# Reading a nanobody interface with pyrimidine/purine nucleoside phosphorylase

This site on pyrimidine/purine nucleoside phosphorylase from Bacteroidota mixes aromatic rings, polar groups and both kinds of charge on a surface built largely from strands. A binder has to cover the nonpolar patches while offering partners to the polar groups it takes out of water.

Target sequence: MSTTNNESPVAHNSYFDGTVQSLALATDKGKATVGVMKPGKYTFGTAAPEEMIVVAGELNVKLPGEDWAVYYAHQPFSIAANQSFDVSCDNDVAYICYYG

Starting nanobody (VHH): QVQLQESGGGLVQAGGSLRLSCAASGRTFSIRYEGWYRQAPGKEREFVATIYRSGSTLYADSVKGRFTISRDNAKNTVYLQMNSLKPEDTAVYYCAAADTSDYHGALSEDGYDYWGQGTQVTVSS

Modelled complex:
């Protein structure tokens, strides 16, 4: 059962002045969001463990305790709950994020 | 649909403590995370701390170890305990709340749907 903040059958999220937007879905692996990110630098927070997979484009990622690394399409990374991580991209990026 | 009201601001000497409160009313059951931002004169509003429905917390580096965010669900109230205050902590402090399904926006102002009116904290040297 969804407890989302909109009436649409597909929950929509928008932040960083609309430059990052995502849509929610259920999957066999659990809850997920599919997102699009315009060129920029962003800091994301986590409430649960996440696996993020780049779907299109190239994403620079700085995970806690690690150096910046580039992730290309179909490459995953994971982050624990209660962390923040930085990302940047010079071109559009699409991603899917699995929670839990 | 959600209203937020801050309280607890005031004047305090450096090294002192204050506790801010943010009382929520309305459709509070939908809130996913709540946080505090602050804005010093002539500066952009900046992230201070967030607490998620799960009880998990995040802090800005500048306040880690000095500030603690907590929530009393029975009172629909979030607190910011501010210890070891410094003159650079002087700002208007804003409470904010979000009912989004995506937790990534907690460190962005537009990741919050509801805002209080602010409470002034002034730390004298």

All structures and binding effects here come from a structure prediction model, not from experiments. Numbering is sequential along each chain and follows no antibody scheme. Every replacement is in the binder, and each mutant is compared with the parent sequence, the best design up to that point.

## Tyr52→Val and Ser101→Asp

Q: Tyr52 in CDR2 lies against target Thr46 and Ala47, while Ser101 in CDR3 hydrogen-bonds to target Asn13. What do valine and aspartate do here?

A: Predicted binding is stronger, and both are kept. Val52 touches only Ala47, and Asp101 trades the Asn13 bonds for a salt bridge with target Lys31. Charge pairing may explain the gain, though neither replacement is tested alone.

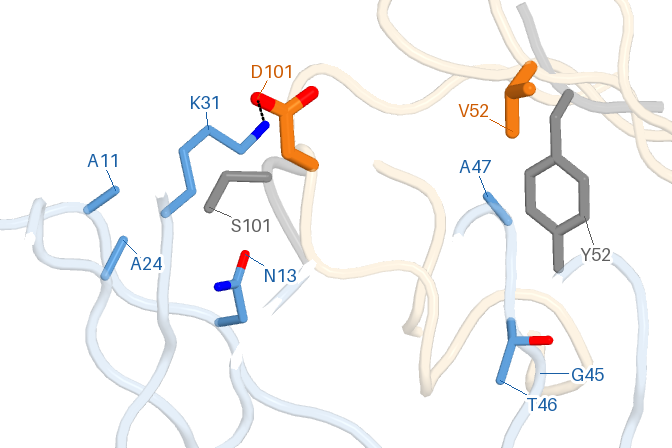
Ser101→Asp and Tyr52→Val, with old side chains gray, new ones orange, and target residues including Asn13, Lys31 and Ala47 blue. Dashes in these pictures mark polar contacts in a single prediction; the text follows the consensus of the predictions, so the two can differ.

## Ser56→Val and Ser108→Met

Q: Ser56 hydrogen-bonds to target Asn82, and Ser108 rests on target Phe16. What if both become hydrophobic?

A: The mutant is a much poorer predicted binder, with no reliable placement on the target. Valine cannot supply the hydroxyl's bond and methionine needs more room, so either could be responsible.

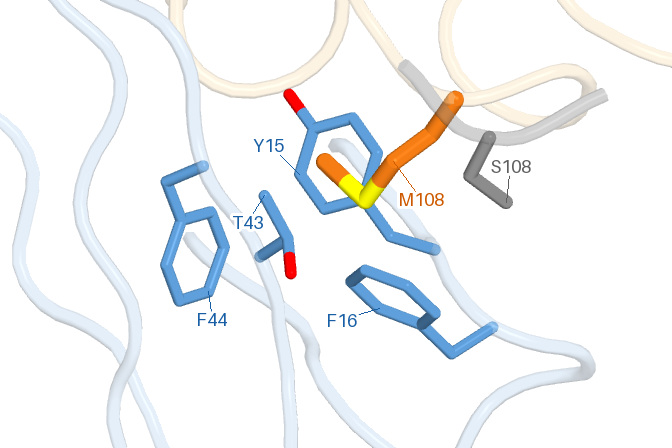
Ser108→Met near target Tyr15, Phe16 and Phe44.

## Thr57→Val and Asp102→Lys

Q: Thr57 grazes target Asn82. Asp102 contacts target Asn13 and Tyr15 and hydrogen-bonds to target Ser22. How do valine and lysine fare?

A: Together they are predicted to destabilize the complex severely, leaving its geometry uncertain. A long, positive lysine plausibly fits badly where a short carboxylate accepts a hydrogen bond.

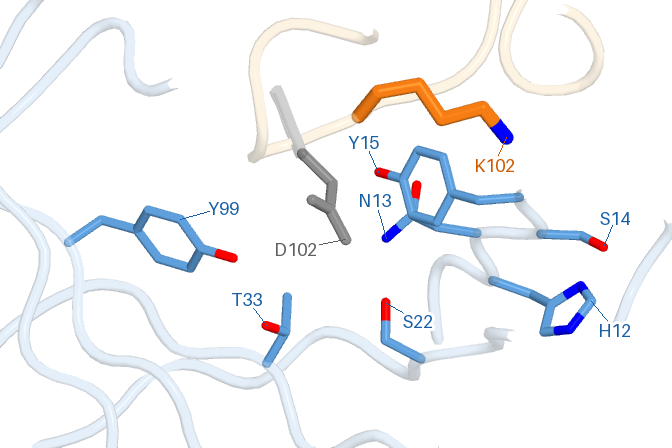
Asp102→Lys among target Asn13, Tyr15 and Ser22.

## Thr57→Pro and Asp102→Gly

Q: Suppose Thr57, beside target Asn82, becomes proline, and Asp102, bonded to target Ser22, becomes glycine. What follows?

A: Affinity is expected to fall sharply, and no dependable pose emerges. Glycine removes the group that bonds to Ser22, while proline may distort the CDR2 backbone.

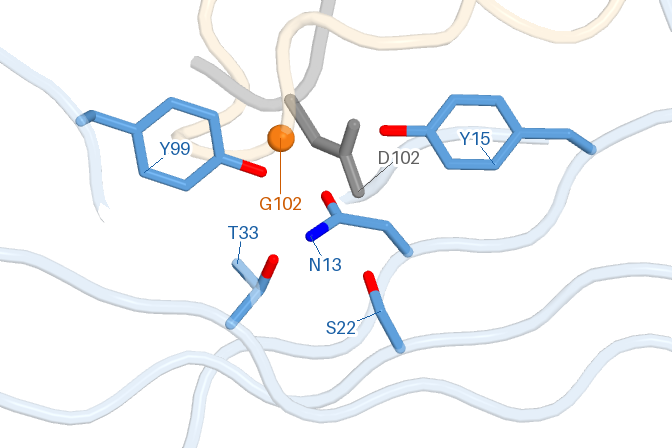
Asp102→Gly with target Tyr15, Ser22 and Thr33.

## Tyr103→Trp and Ser108→Leu

Q: Tyr103 covers target Gly45, Thr46 and Ala47, and Ser108 meets target Phe16. What happens when both grow?

A: Predicted binding is far weaker. The new contacts cannot be assigned, so crowding by either side chain is only a possibility.

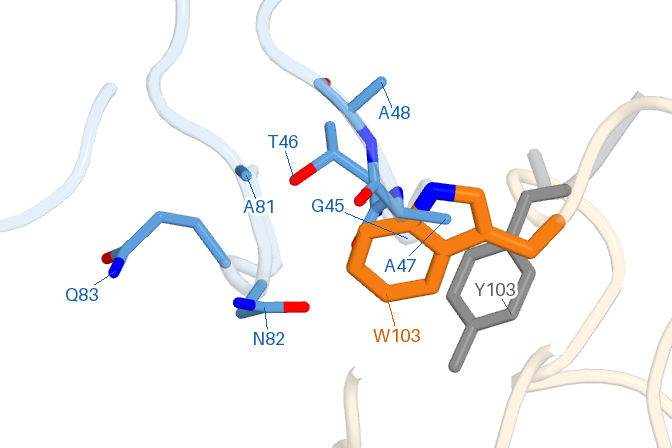
Tyr103→Trp, laid onto the parent's pose, beside target Gly45, Thr46 and Ala47.

## Tyr103→Leu and Ser108→Glu

Q: What if leucine replaces Tyr103 along target Gly45 to Ala47, and glutamate replaces Ser108 at target Phe16?

A: This pair is expected to reduce affinity greatly, and the binding mode is unresolved. Leucine may match the surface less well than a ring, or glutamate may pay to shed water beside Phe16.

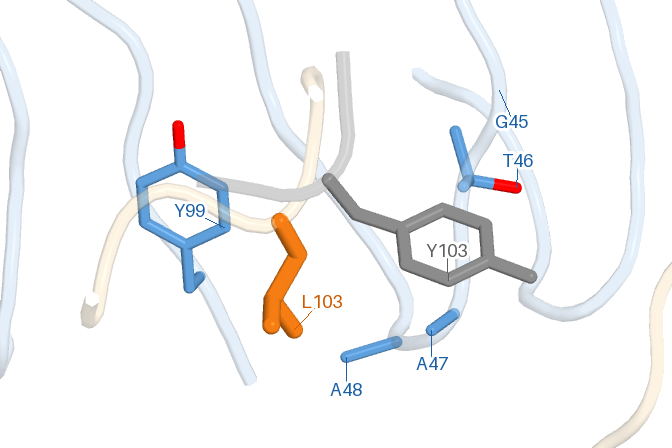
Tyr103→Leu near target Thr46, Ala47 and Tyr99.

## Val52→Ile and Asp102→Glu

Q: Val52 touches target Ala47, and Asp102 engages target Asn13, Tyr15 and Ser22. What does an extra carbon in each do?

A: It makes a poorer predicted binder. Ile52 keeps Ala47, while Glu102 hydrogen-bonds to Asn13, Tyr15 and Ser22 and reaches target Thr33. These richer contacts do not explain the loss, though ordering a longer side chain may carry a cost.

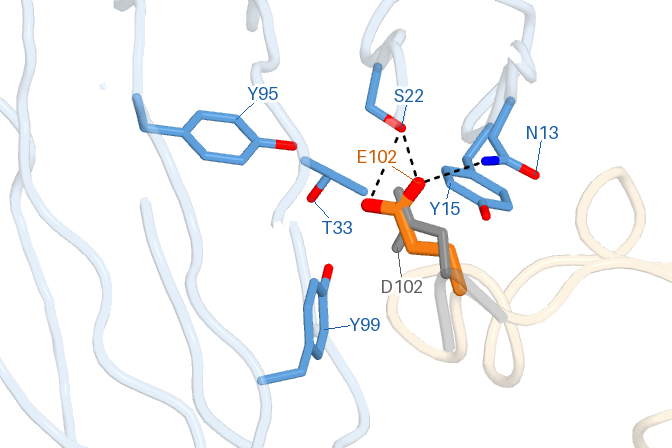
Asp102→Glu with target Asn13, Tyr15, Ser22 and Thr33.

## Ser56→Gly and Thr57→Asp

Q: Ser56 hydrogen-bonds to target Asn82, which Thr57 only brushes. How do glycine and aspartate compare?

A: They are predicted to stabilize the complex, and both enter the parent sequence. Each makes minimal contact with Asn82, but binder Leu58 now settles against it. Glycine's flexibility might permit that adjustment, although its share cannot be separated from aspartate's.

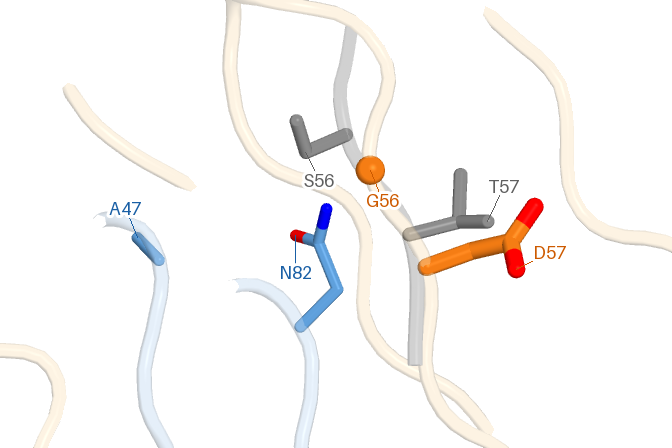
Ser56→Gly and Thr57→Asp near target Ala47 and Asn82.

## Val52→Tyr and Gly56→Ser

Q: Val52 contacts target Ala47, and Gly56 skims target Asn82. What comes of restoring their starting residues?

A: Predicted binding is much weaker. Tyr52 contacts target Thr46, Ala47 and Asn82 and bonds to the Thr46 backbone, while Ser56 bonds to Asn82. Binder Tyr103, however, loses target Gly45, suggesting that a bulkier CDR2 disturbs how CDR3 sits.

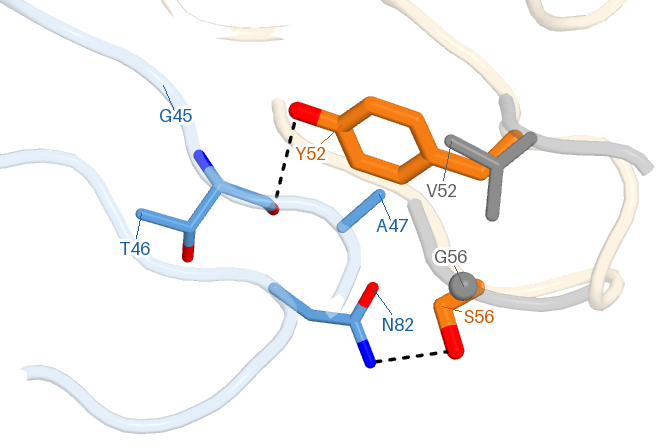
Val52→Tyr and Gly56→Ser with target Gly45, Thr46, Ala47 and Asn82.

## Asp57→Thr and Tyr103→Asp

Q: Asp57 scarcely reaches target Asn82, whereas Tyr103 spans target Gly45 to Ala47. What do threonine and aspartate bring?

A: A large drop in affinity is expected, with no trustworthy bound arrangement. Aspartate at 103 probably gives up packing and brings an unpaired charge, and losing Asp57 may also matter.

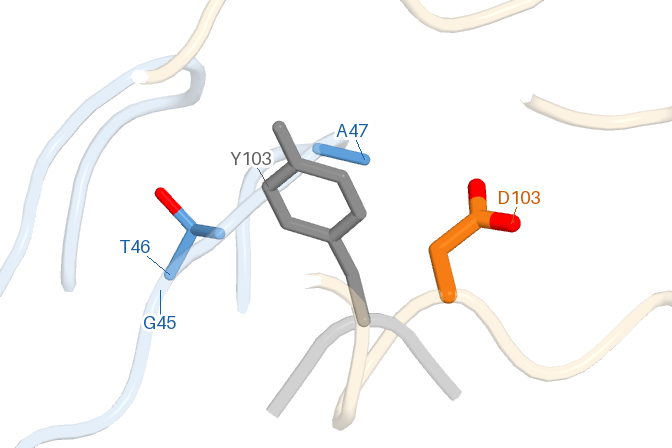
Tyr103→Asp beside target Gly45, Thr46 and Ala47.

## Asp101→Tyr and Asp110→Val

Q: Asp101 pairs with target Lys31. Asp110 touches target Tyr15 and bonds to the backbone of target Phe16 and Asp17, close to Asp17's negative charge. What if both binder charges go?

A: The complex is predicted to be far less stable, and its pose is uncertain. Losing the salt bridge and backbone bonds likely outweighs any relief from repulsion.

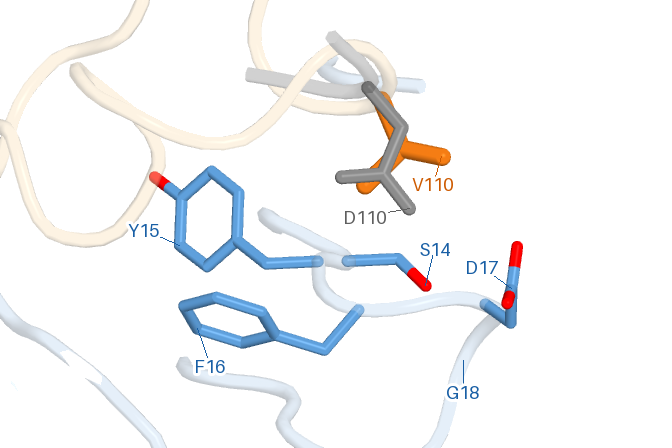
Asp110→Val, laid onto the parent's pose, near target Tyr15, Phe16 and Asp17.

## His104→Asn and Gly105→Leu

Q: His104 sits against target Phe44, Glu50 and Cys97, bonding to Glu50 and, backbone to backbone, to target Gly45. Gly105 lightly touches target Tyr15 and Phe16. How do asparagine and leucine fare?

A: They give a far poorer predicted binder that cannot be placed confidently. Asparagine may fail to reproduce histidine's combined packing and hydrogen bonding, or leucine may lack space.

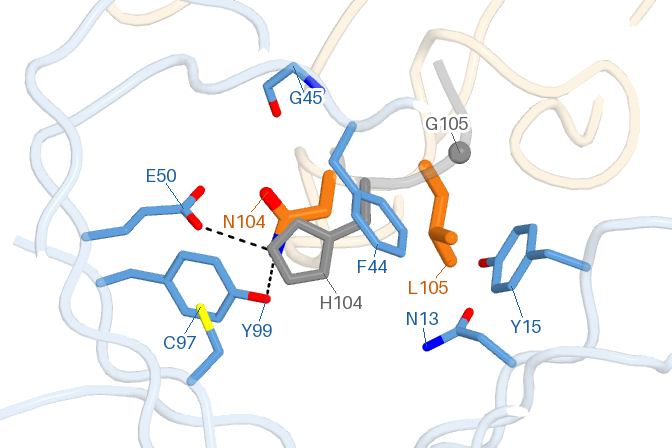
His104→Asn and Gly105→Leu among target Tyr15, Phe44, Glu50 and Cys97.

## Thr100→Glu and Asp110→Glu

Q: Thr100 contacts target Ser2 and bonds to target Asn13, while Asp110 holds the backbone of target Phe16 and Asp17. What does glutamate do at both?

A: Predicted binding weakens greatly, and the contacts become unreliable. Both sets of hydrogen bonds may depend on short side chains, in which case preserving the charge at 110 is not enough.

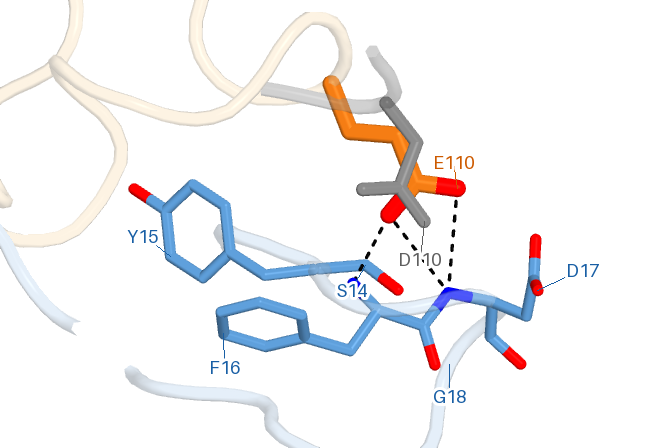
Asp110→Glu beside target Tyr15, Phe16 and Asp17.

## Val52→Tyr and Tyr103→Pro

Q: Val52 meets target Ala47, and Tyr103 lies over target Gly45 to Ala47. What results from tyrosine at 52 with proline at 103?

A: The combination is expected to enhance affinity and is carried forward. Both residues contact target Thr46 and Ala47, and Pro103 and binder His104 reach target Tyr99. Binder Ser54 also gains a bond to the Ala47 backbone. Tyr52 fares badly in the earlier mutant containing Ser56 and Tyr103, so its value seems to depend on context. Compact proline may make room for it while stiffening CDR3.

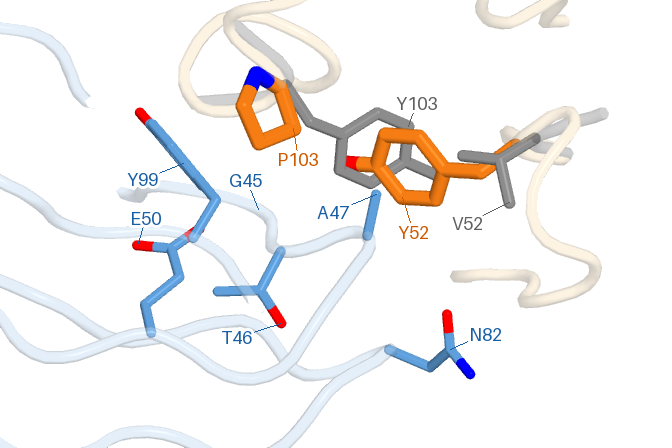
Tyr103→Pro and Val52→Tyr with target Thr46, Ala47 and Tyr99.

## Asp99→Ala and Gly111→Asp

Q: Binder Asp99 hydrogen-bonds to target Thr4, and Gly111 just reaches target Tyr15. What do alanine and aspartate change?

A: They are predicted to destabilize the complex heavily, and no convincing pose is found. Alanine cannot make the side-chain bond, and replacing glycine may restrict the loop's shape.

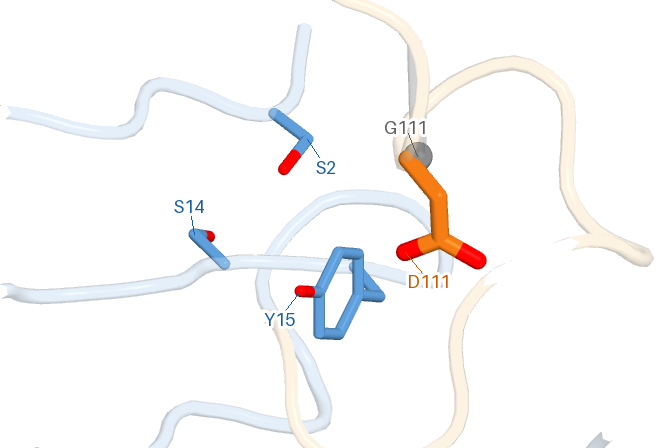
Gly111→Asp, laid onto the parent's pose, near target Ser2, Ser14 and Tyr15.

## Tyr52→Phe and Asp110→His

Q: Tyr52 rests on target Thr46 and Ala47, and Asp110 bonds to the backbone of target Phe16 and Asp17. How do phenylalanine and histidine compare?

A: The mutant is a much poorer predicted binder. Phe52 retains the packing, and His110 touches target Tyr15, Phe16 and Asp17 but lacks the backbone bonds. Their loss is the likelier cause, though the missing tyrosine hydroxyl could contribute.

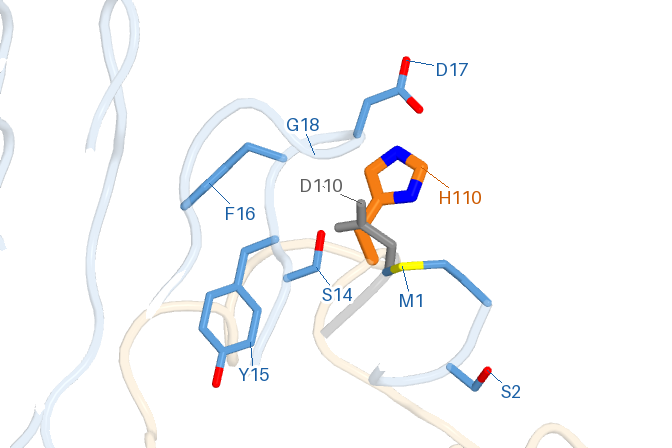
Asp110→His with target Tyr15, Phe16 and Asp17.

## The resulting design

The best design carries Ser56→Gly, Thr57→Asp, Ser101→Asp and Tyr103→Pro, with position 52 back at tyrosine. Its predicted binding is far stronger than that of the start, and its interface is modelled with moderate confidence.

Final sequence: QVQLQESGGGLVQAGGSLRLSCAASGRTFSIRYEGWYRQAPGKEREFVATIYRSGGDLYADSVKGRFTISRDNAKNTVYLQMNSLKPEDTAVYYCAAADTDDPHGALSEDGYDYWGQGTQVTVSS

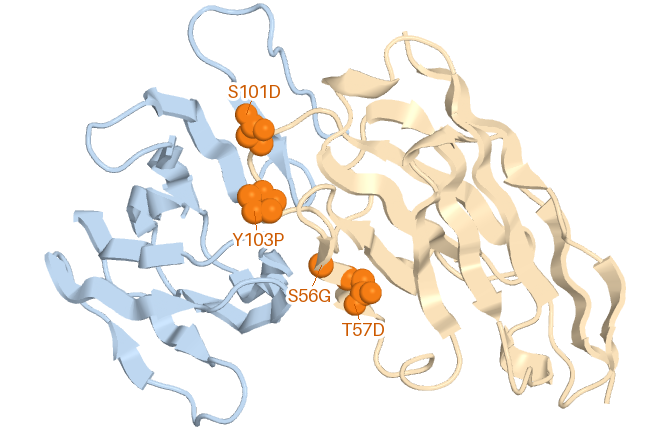
The whole final complex, with the target pale blue, the binder pale orange, and side chains that differ from the start as orange spheres.

## What this target wants

The predictions favor a CDR3 with short polar side chains: Asp99 for target Thr4, Thr100 for target Asn13, Asp101 for target Lys31, Asp102 for target Ser22, and Asp110 for the backbone of target Phe16 and Asp17. Binder His104 supplies a ring that bonds to target Glu50 amid target Phe44, Cys97 and Tyr99.

Against target Thr46 and Ala47, they favor compact Pro103 alongside aromatic Tyr52. Elsewhere in CDR2, Ser54 bonds to the target backbone, and Gly56 and Asp57 accompany Leu58's packing against target Asn82 and Gln83.

They disfavor mutants that lengthen or remove the aspartates at 102 and 110, replace His104, enlarge binder positions 105, 108 or 111, or put tryptophan, leucine or aspartate at 103. Because replacements come in pairs, each single-position preference is an inference. Overall, fit appears to matter more than extra contacts, which can accompany weaker predicted binding.